A phenylalanine in one of the target's helices lies in the middle of the site, with valine and isoleucine nearby and aspartates around it. The target is a pyridoxamine 5'-phosphate oxidase family protein from Ilumatobacter, possibly just one domain, and our binder is a 77-residue miniprotein. Every structure and outcome we discuss is a computer prediction, not a laboratory measurement.

Here is the target: MNDIEDLGNSTCWSLLRQTPVGRIALQGGDDIEVFPVNFVVDHGSVVFRTGAGTKLRLAEDGQRATFEADRVDDTSQLVWSVVLKGPVAVVRGRSAIVDTFDVDISTWHAGPKPTYVRLTPDVVTGRRFAPDPQLP

And here is the starting binder: MEHVETVTSRRGVRVDAYYDPAERQLVGVITPAADEGSPEDSVTKRVPYDPDTDDIEDIYVQFYDAYNAARRARRAR

Modelled complex:
């Protein structure tokens, strides 16, 4: 039986800094919408870009979202997953936008007029475990 | 050209914005933080800009894209 290890907060943030892609989930009408995003860690938050085609009402009133990133370590075959929950906000104001110049956010997902979004979590959880080797 | 504003990030990346009325462009000169580069690494980006109708924040996002592309190119050398 493989145990699931609960990860401490600092380990969660360290793992997130090693990973360029995550996904964000939030309520979109009647369904939960899930989108892949390139992100960076910035001062206890994650920052990512969304394209103009995103119909999400991200951050207009501090909507709560869930962010998740995971990776399989090629050497150990352990899987880790980090989940962040909290409000999202569009980065607005020239000062806040220029602060993002301090971090390297991928531009590969952006279409015309991309929007920068910050998720500031009030819940941070992380898990690490070995996947079941018997799966086909 | 008219100087519009200077905005500096927490780490010291500096954006000097100018309006060029002849070309109707906002011009950003983006200078790295002193601990990341030198003034010779500054990036200039020109973006069409109508001050009556355009959102200047969208233009600052374009300044970021130009600056980040140049920063990535420097780091890859």
């Amino acid at each position: 039986m493989n145990d699931i290890e609960d990860l401490g907060n600092s380990t969660c943030w360290s793992l997130l800094r090693q990973t360029p892609v995550g996904r964000i989930a939030l309520q979109g009408g009647d369904d939960i919408e899930v989108f892949p995003v390139n992100f960076v860690v910035d001062h206890g938050s994650v920052v990512f870009r969304t394209g103009a085609g995103t119909k999400l009402r991200l951050a207009e009133d501090g909507q709560r979202a869930t962010f998740e990133a995971d990776r399989v370590d090629d050497t150990s075959q352990l899987v880790w997953s980090v989940v962040l929950k909290g409000p999202v906000a569009v980065v607005r104001g020239r000062s806040a936008i220029v602060d993002t110049f301090d971090v390297d956010i991928s531009t590969w997902h952006a279409g015309p007029k991309p929007t920068y979004v910050r998720l500031t979590p009030d819940v941070v959880t992380g898990r690490r475990f070995a996947p079941d080797p018997q799966l086909p | 050209m008219e100087h519009v504003e200077t905005v500096t990030s927490r780490r010291g990346v500096r954006v000097d914005a100018y309006y060029d009325p002849a070309e109707r462009q906002l011009v950003g000169v983006i200078t790295p933080a002193a601990d990341e580069g030198s003034p010779e690494d500054s990036v200039t980006k020109r973006v069409p800009y109508d001050p009556d109708t355009d959102d200047i924040e969208d233009i600052y996002v374009q300044f970021y894209d130009a600056y980040n592309a140049a920063r990535r190119a420097r780091r890859a050398r």

That phenylalanine is the target's F101, and the binder surrounds it with strands and a helix. Mutated residues are always the binder's, and the partners they touch are the target's.

Trial 1 makes I56→L and Y67→S in the binder's helix, where I56 rests against R94 and Y67 against F101. Predicted affinity falls. The variant cannot be placed on the target with confidence, so its contacts offer no explanation, though serine plausibly covers F101 poorly.

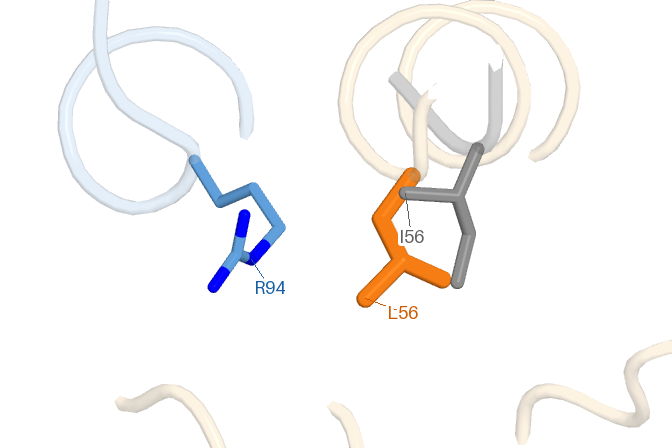
I56→L beside target R94, with the old side chain gray, the new one orange and the target blue. These views use one predicted model apiece and draw its polar contacts as dashes; the text goes by what most predictions agree on, which may be fewer bonds.

Trial 2 tries D65→A and R72→Q, replacing residues that form salt bridges with R49 and D104, respectively. This is predicted to impair binding, and we keep the starting design. Again the binder's position is uncertain. Losing two charge pairs may be the cost.

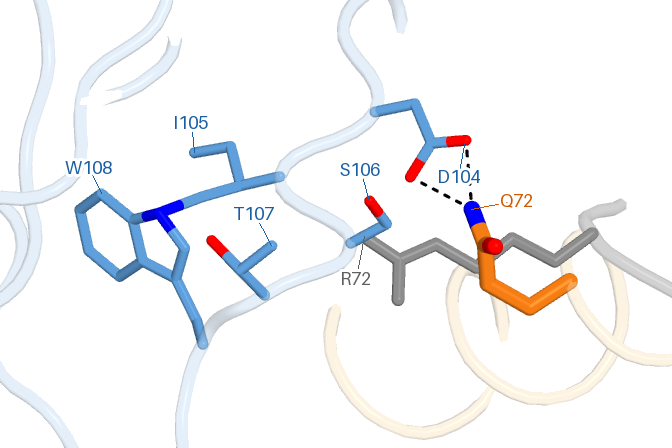
R72→Q with target D104 through W108.

Trial 3 brings V61→F and N68→Q. V61 touches P114 and Y116, while N68 hydrogen-bonds to D104 and the I105 backbone. Predicted affinity rises, and both mutations go forward. F61 lies against I97 and Y116, and Q68 reaches the backbone of F101 and V103, taking over bonds from the binder's R71. A broader hydrophobic face and a longer polar reach could each contribute.

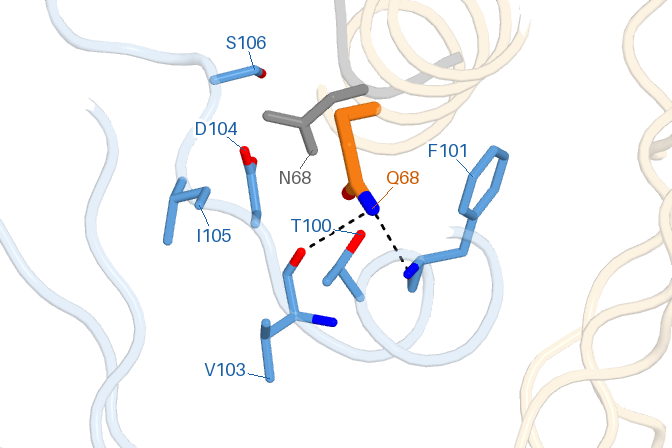
N68→Q with target F101, V103, D104 and their neighbors.

Trial 4 pairs Q68→N with R71→M. Q68 holds those backbone bonds, and R71 now only grazes F101 through D104. The variant is predicted to bind more weakly. N68 merely touches D104, and M71 finds no lasting partner, which suggests that this stretch of backbone needs a long hydrogen-bond donor.

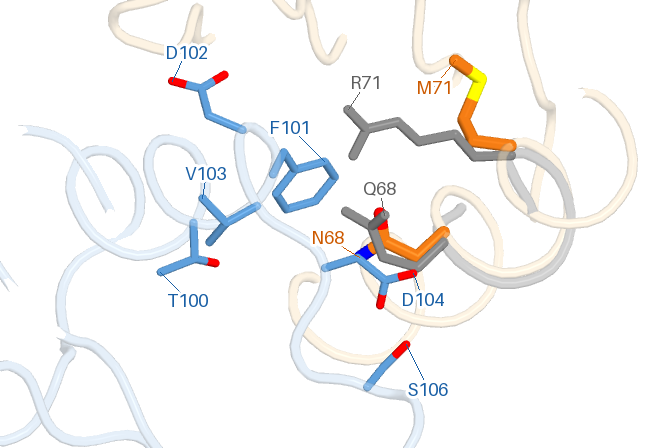
Q68→N and R71→M facing target F101 through D104.

In trial 5 we have V7→L and E57→D. V7 sits on R94 and V98; E57 touches R92, G93 and I97 and bonds to the G93 backbone. The result is a predicted gain, and this becomes the best design so far. L7 keeps the same partners, D57 keeps the bond while leaving R92, and the binder's Y60 now meets I97. The fit along the target's helix may be closer, but we cannot credit either mutation alone.

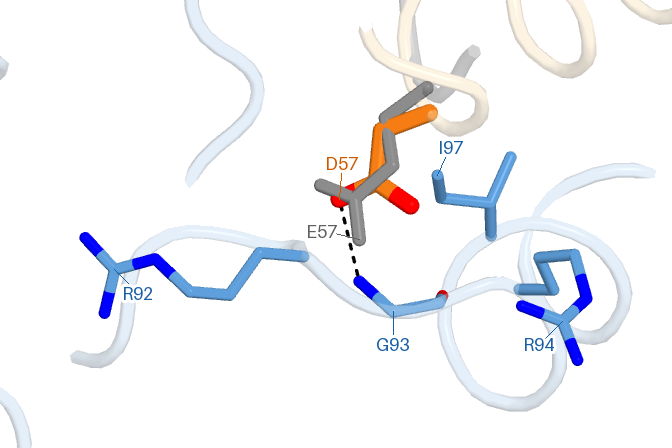
E57→D with target R92, G93, R94 and I97.

Trial 6 makes R11→L and G28→A. R11 touches D102 and bonds to it through the binder's own backbone; G28 has no regular partner. Predicted affinity is essentially unchanged, and neither mutation is kept. L11 preserves both contacts and A28 adds none, as we might expect when the bond does not involve the binder's side chain.

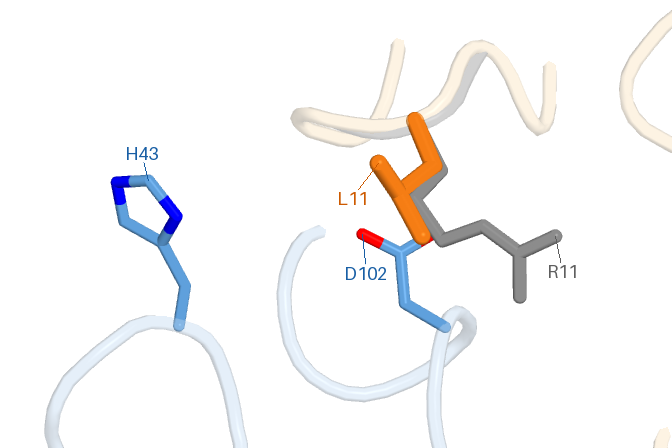
R11→L near target H43 and D102.

Trial 7 combines T8→I, R11→N and D58→W. T8 brushes V98 and D99, R11 lies on D102, and D58 is uninvolved. Predicted binding holds level, so the best design so far stays. N11 adds a hydrogen bond to H43, W58 reaches K113 and P114, and I8 remains marginal. Extra contacts at the rim apparently need not pay.

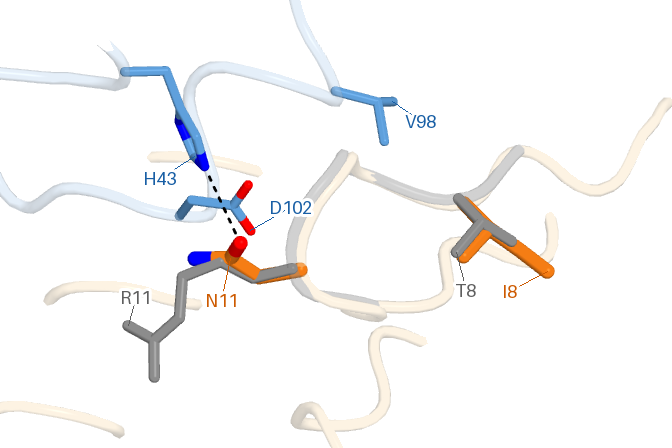
R11→N and T8→I with target H43, V98 and D102.

Trial 8 introduces S9→D, R11→E and Y64→F. S9 touches V98, and both it and R11 bond to D102. Y64 lies against T100, F101 and Y116 and bonds to the backbone of V103 and I105. Predicted affinity decreases sharply. D9 and E11 both put negative charge beside D102, so repulsion is a likely cause. F64 also lacks the tyrosine's hydrogen bonds, and we cannot separate these effects.

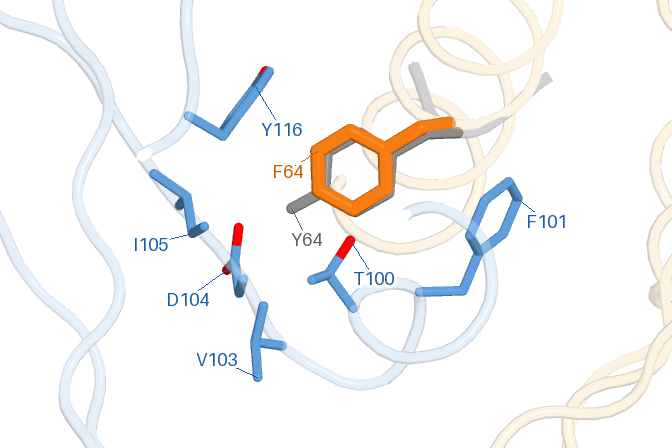
Y64→F among target T100, F101, V103, I105 and Y116.

Trial 9 makes I59→V, Y64→L and Y67→V. I59 has no stable target contact, Y64 has the partners we just saw, and Y67 rests on F101. The set is predicted to improve binding, and all three are carried forward. V59 stays out of the interface, L64 touches F101 and Y116, and V67 still meets F101. Q68 trades its backbone bond with F101 for one with I105. Perhaps smaller side chains let the helix settle differently; either way, this design does without the hydroxyl at 64.

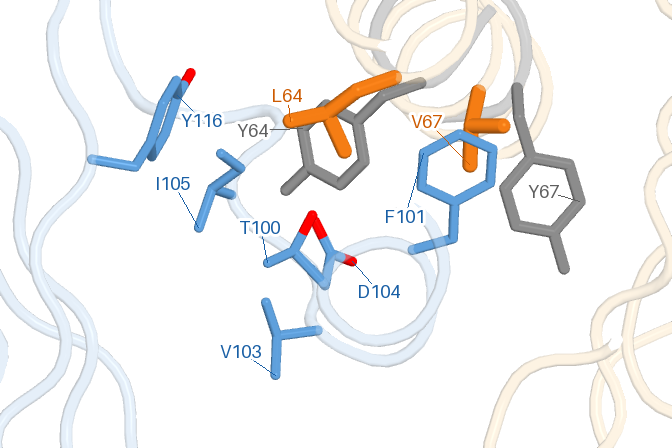
Y64→L and Y67→V around target F101, with I105 and Y116 nearby.

Trial 10 tries E5→D, R10→Y and Q68→I. E5 lies along R94 in a salt bridge. R10 touches H43 and bonds through its backbone to D99 and D102, and Q68 now bonds to the backbone of V103, I105 and S106. We get a predicted loss. D5 keeps the salt bridge, but Y10 drops the D102 bond, and I68 only touches D104. Its side chain cannot hydrogen-bond, which probably contributes.

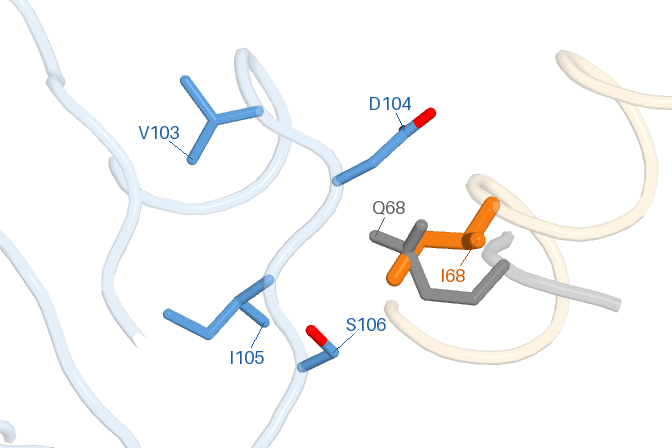
Q68→I beside target V103 through S106.

Trial 11 makes T8→R and R10→N, changing one residue that skims V98 and D99 and another that bonds to both aspartates. There is no appreciable predicted change, and we keep neither. R8 stays peripheral, while N10 leaves H43 but retains both backbone bonds. Arginine itself seems dispensable at 10.

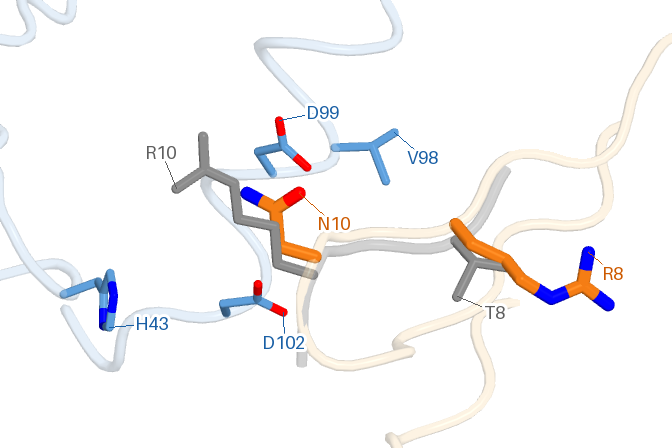
R10→N and T8→R with target H43, V98, D99 and D102.

Trial 12 combines R10→Y, L64→I and R75→L. R10 holds the two aspartates, L64 touches F101 and Y116, and R75 forms a salt bridge with D104 and a hydrogen bond with S106. This variant is predicted to bind far more weakly. Y10 loses the D99 bond and L75 loses both polar links. I64 adds contacts with I97 and T100, but these seemingly cannot compensate, and its branching may also sit poorly in a helix.

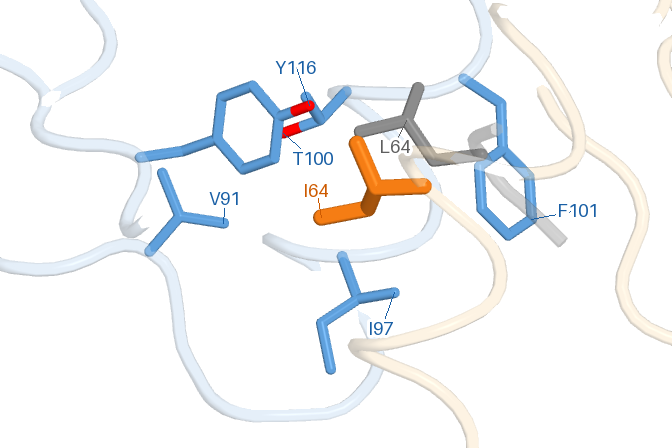
L64→I among target V91, I97, T100, F101 and Y116.

Trial 13 pairs R10→K, at the residue bonded to D99 and D102, with F61→V, at the ring lying on I97 and Y116. Predicted affinity falls steeply. K10 keeps the charge but loses the D102 bond. V61 retains both partners and adds P114, yet offers much less surface. Either change could be responsible.

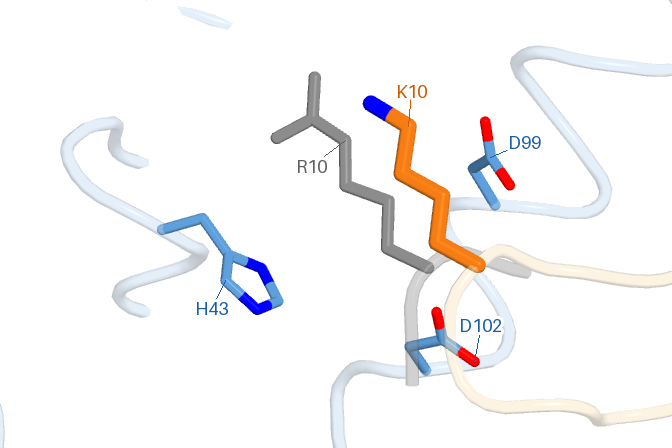
R10→K with target H43, D99 and D102.

Trial 14 makes R11→A and F61→L, where R11 bonds to D102 and F61 covers I97 and Y116. Predicted affinity decreases. A11 keeps its backbone bond but loses a second bond, to the D102 backbone, and L61 keeps both partners. Since position 11 tolerated leucine and asparagine earlier, the missing ring is the likelier cause, though this is not isolated.

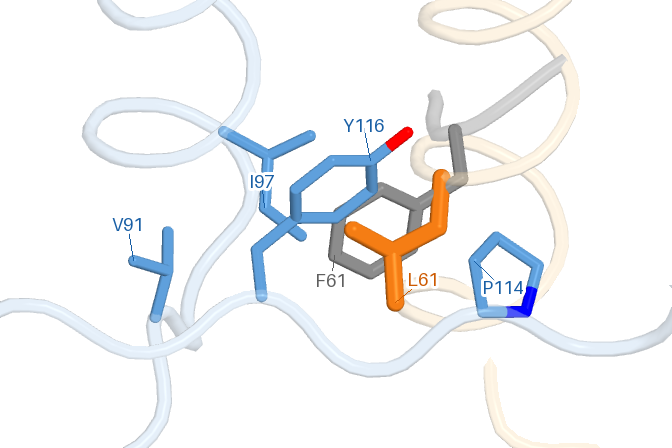
F61→L with target V91, I97, P114 and Y116.

Trial 15 brings I30→L, R71→D and R72→K. I30 touches F101, R71 bonds to the backbone of F101 and V103 and lies against D104, and R72 bonds to the S106 backbone. The predicted loss is large. L30 and D71 both disengage, and Q68 lets go of I105 and S106, although K72 pairs with D104. Aspartate is probably too short, and unsuitably charged, for this acidic loop.

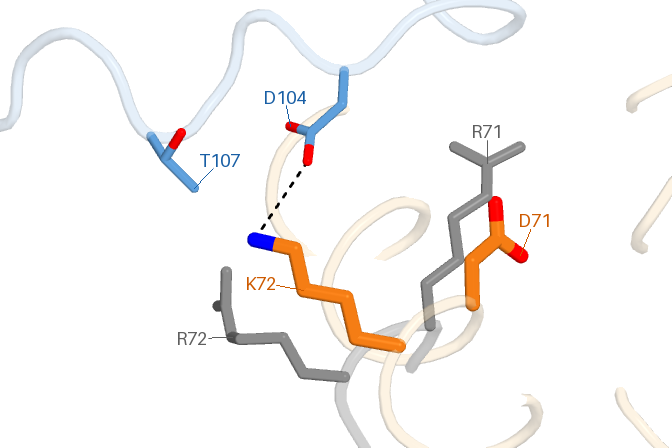
R71→D and R72→K near target D104 and T107, with the old binder laid onto the new pose.

Trial 16 makes R10→M, G12→P and L64→Y. R10 bonds to both aspartates, G12 grazes D102, and L64 meets F101 and Y116. These are predicted to impair binding severely. M10 barely reaches D99, P12 stays marginal, and the binder's S9 and R11 lose their bonds to D102. Y64 adds T100 without recovering its original hydrogen bonds. Proline may distort the turn, though it shares the blame with two other mutations.

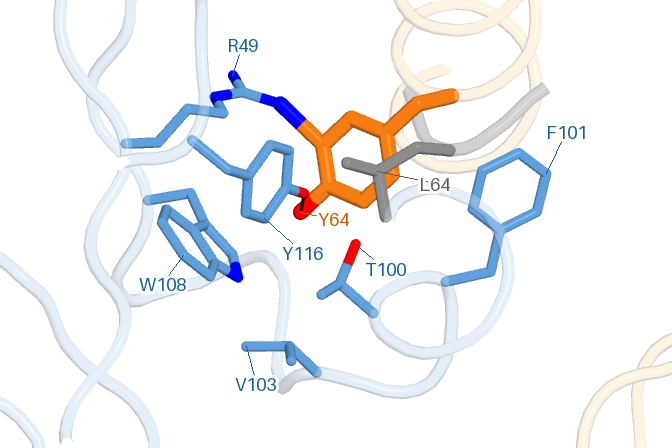
L64→Y among target R49, T100, F101, V103, W108 and Y116.

The best design overall comes from trial 9 and carries V7→L, E57→D, I59→V, V61→F, Y64→L, Y67→V and N68→Q. Its modelled interface is confident, and it is predicted to bind much more tightly than the start.

Here is its sequence: MEHVETLTSRRGVRVDAYYDPAERQLVGVITPAADEGSPEDSVTKRVPYDPDTDDIDDVYFQFLDAVQAARRARRAR

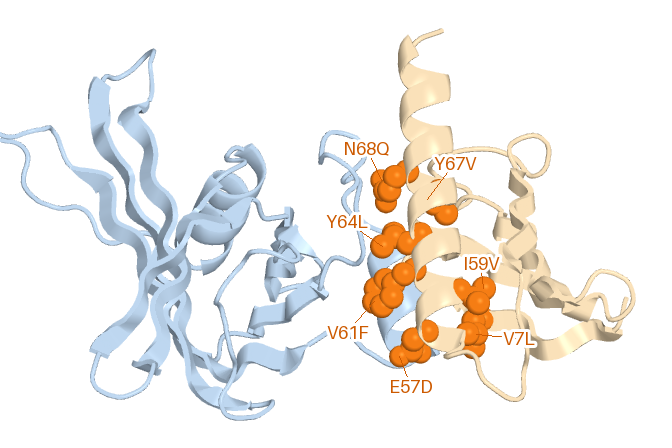
The final complex, with the target pale blue, the binder pale orange and the changed side chains as orange spheres.

So what does this target want? Remembering that the mutations always came in groups, the predictions favor a hydrophobic pocket for F101, built from binder V13, V15, I30, F63, L64 and V67. They favor an aromatic ring at 61 against I97 and Y116, with L7 and Y60 covering R94 and V98, E5 pairing with R94, and D57 bonding to G93.

Along the target's loop from V103 to S106, they favor long polar side chains: glutamine at 68 and arginines at 71, 72 and 75. At binder positions 10 and 11, backbone bonds to D99 and D102 seem to count for more than any particular side chain, although every replacement at 10 except asparagine accompanies a predicted loss. The predictions argue against acids facing D102 or D104, a smaller residue at 61, a short or nonpolar one at 68, and changes that pull the binder's turn away from the aspartates.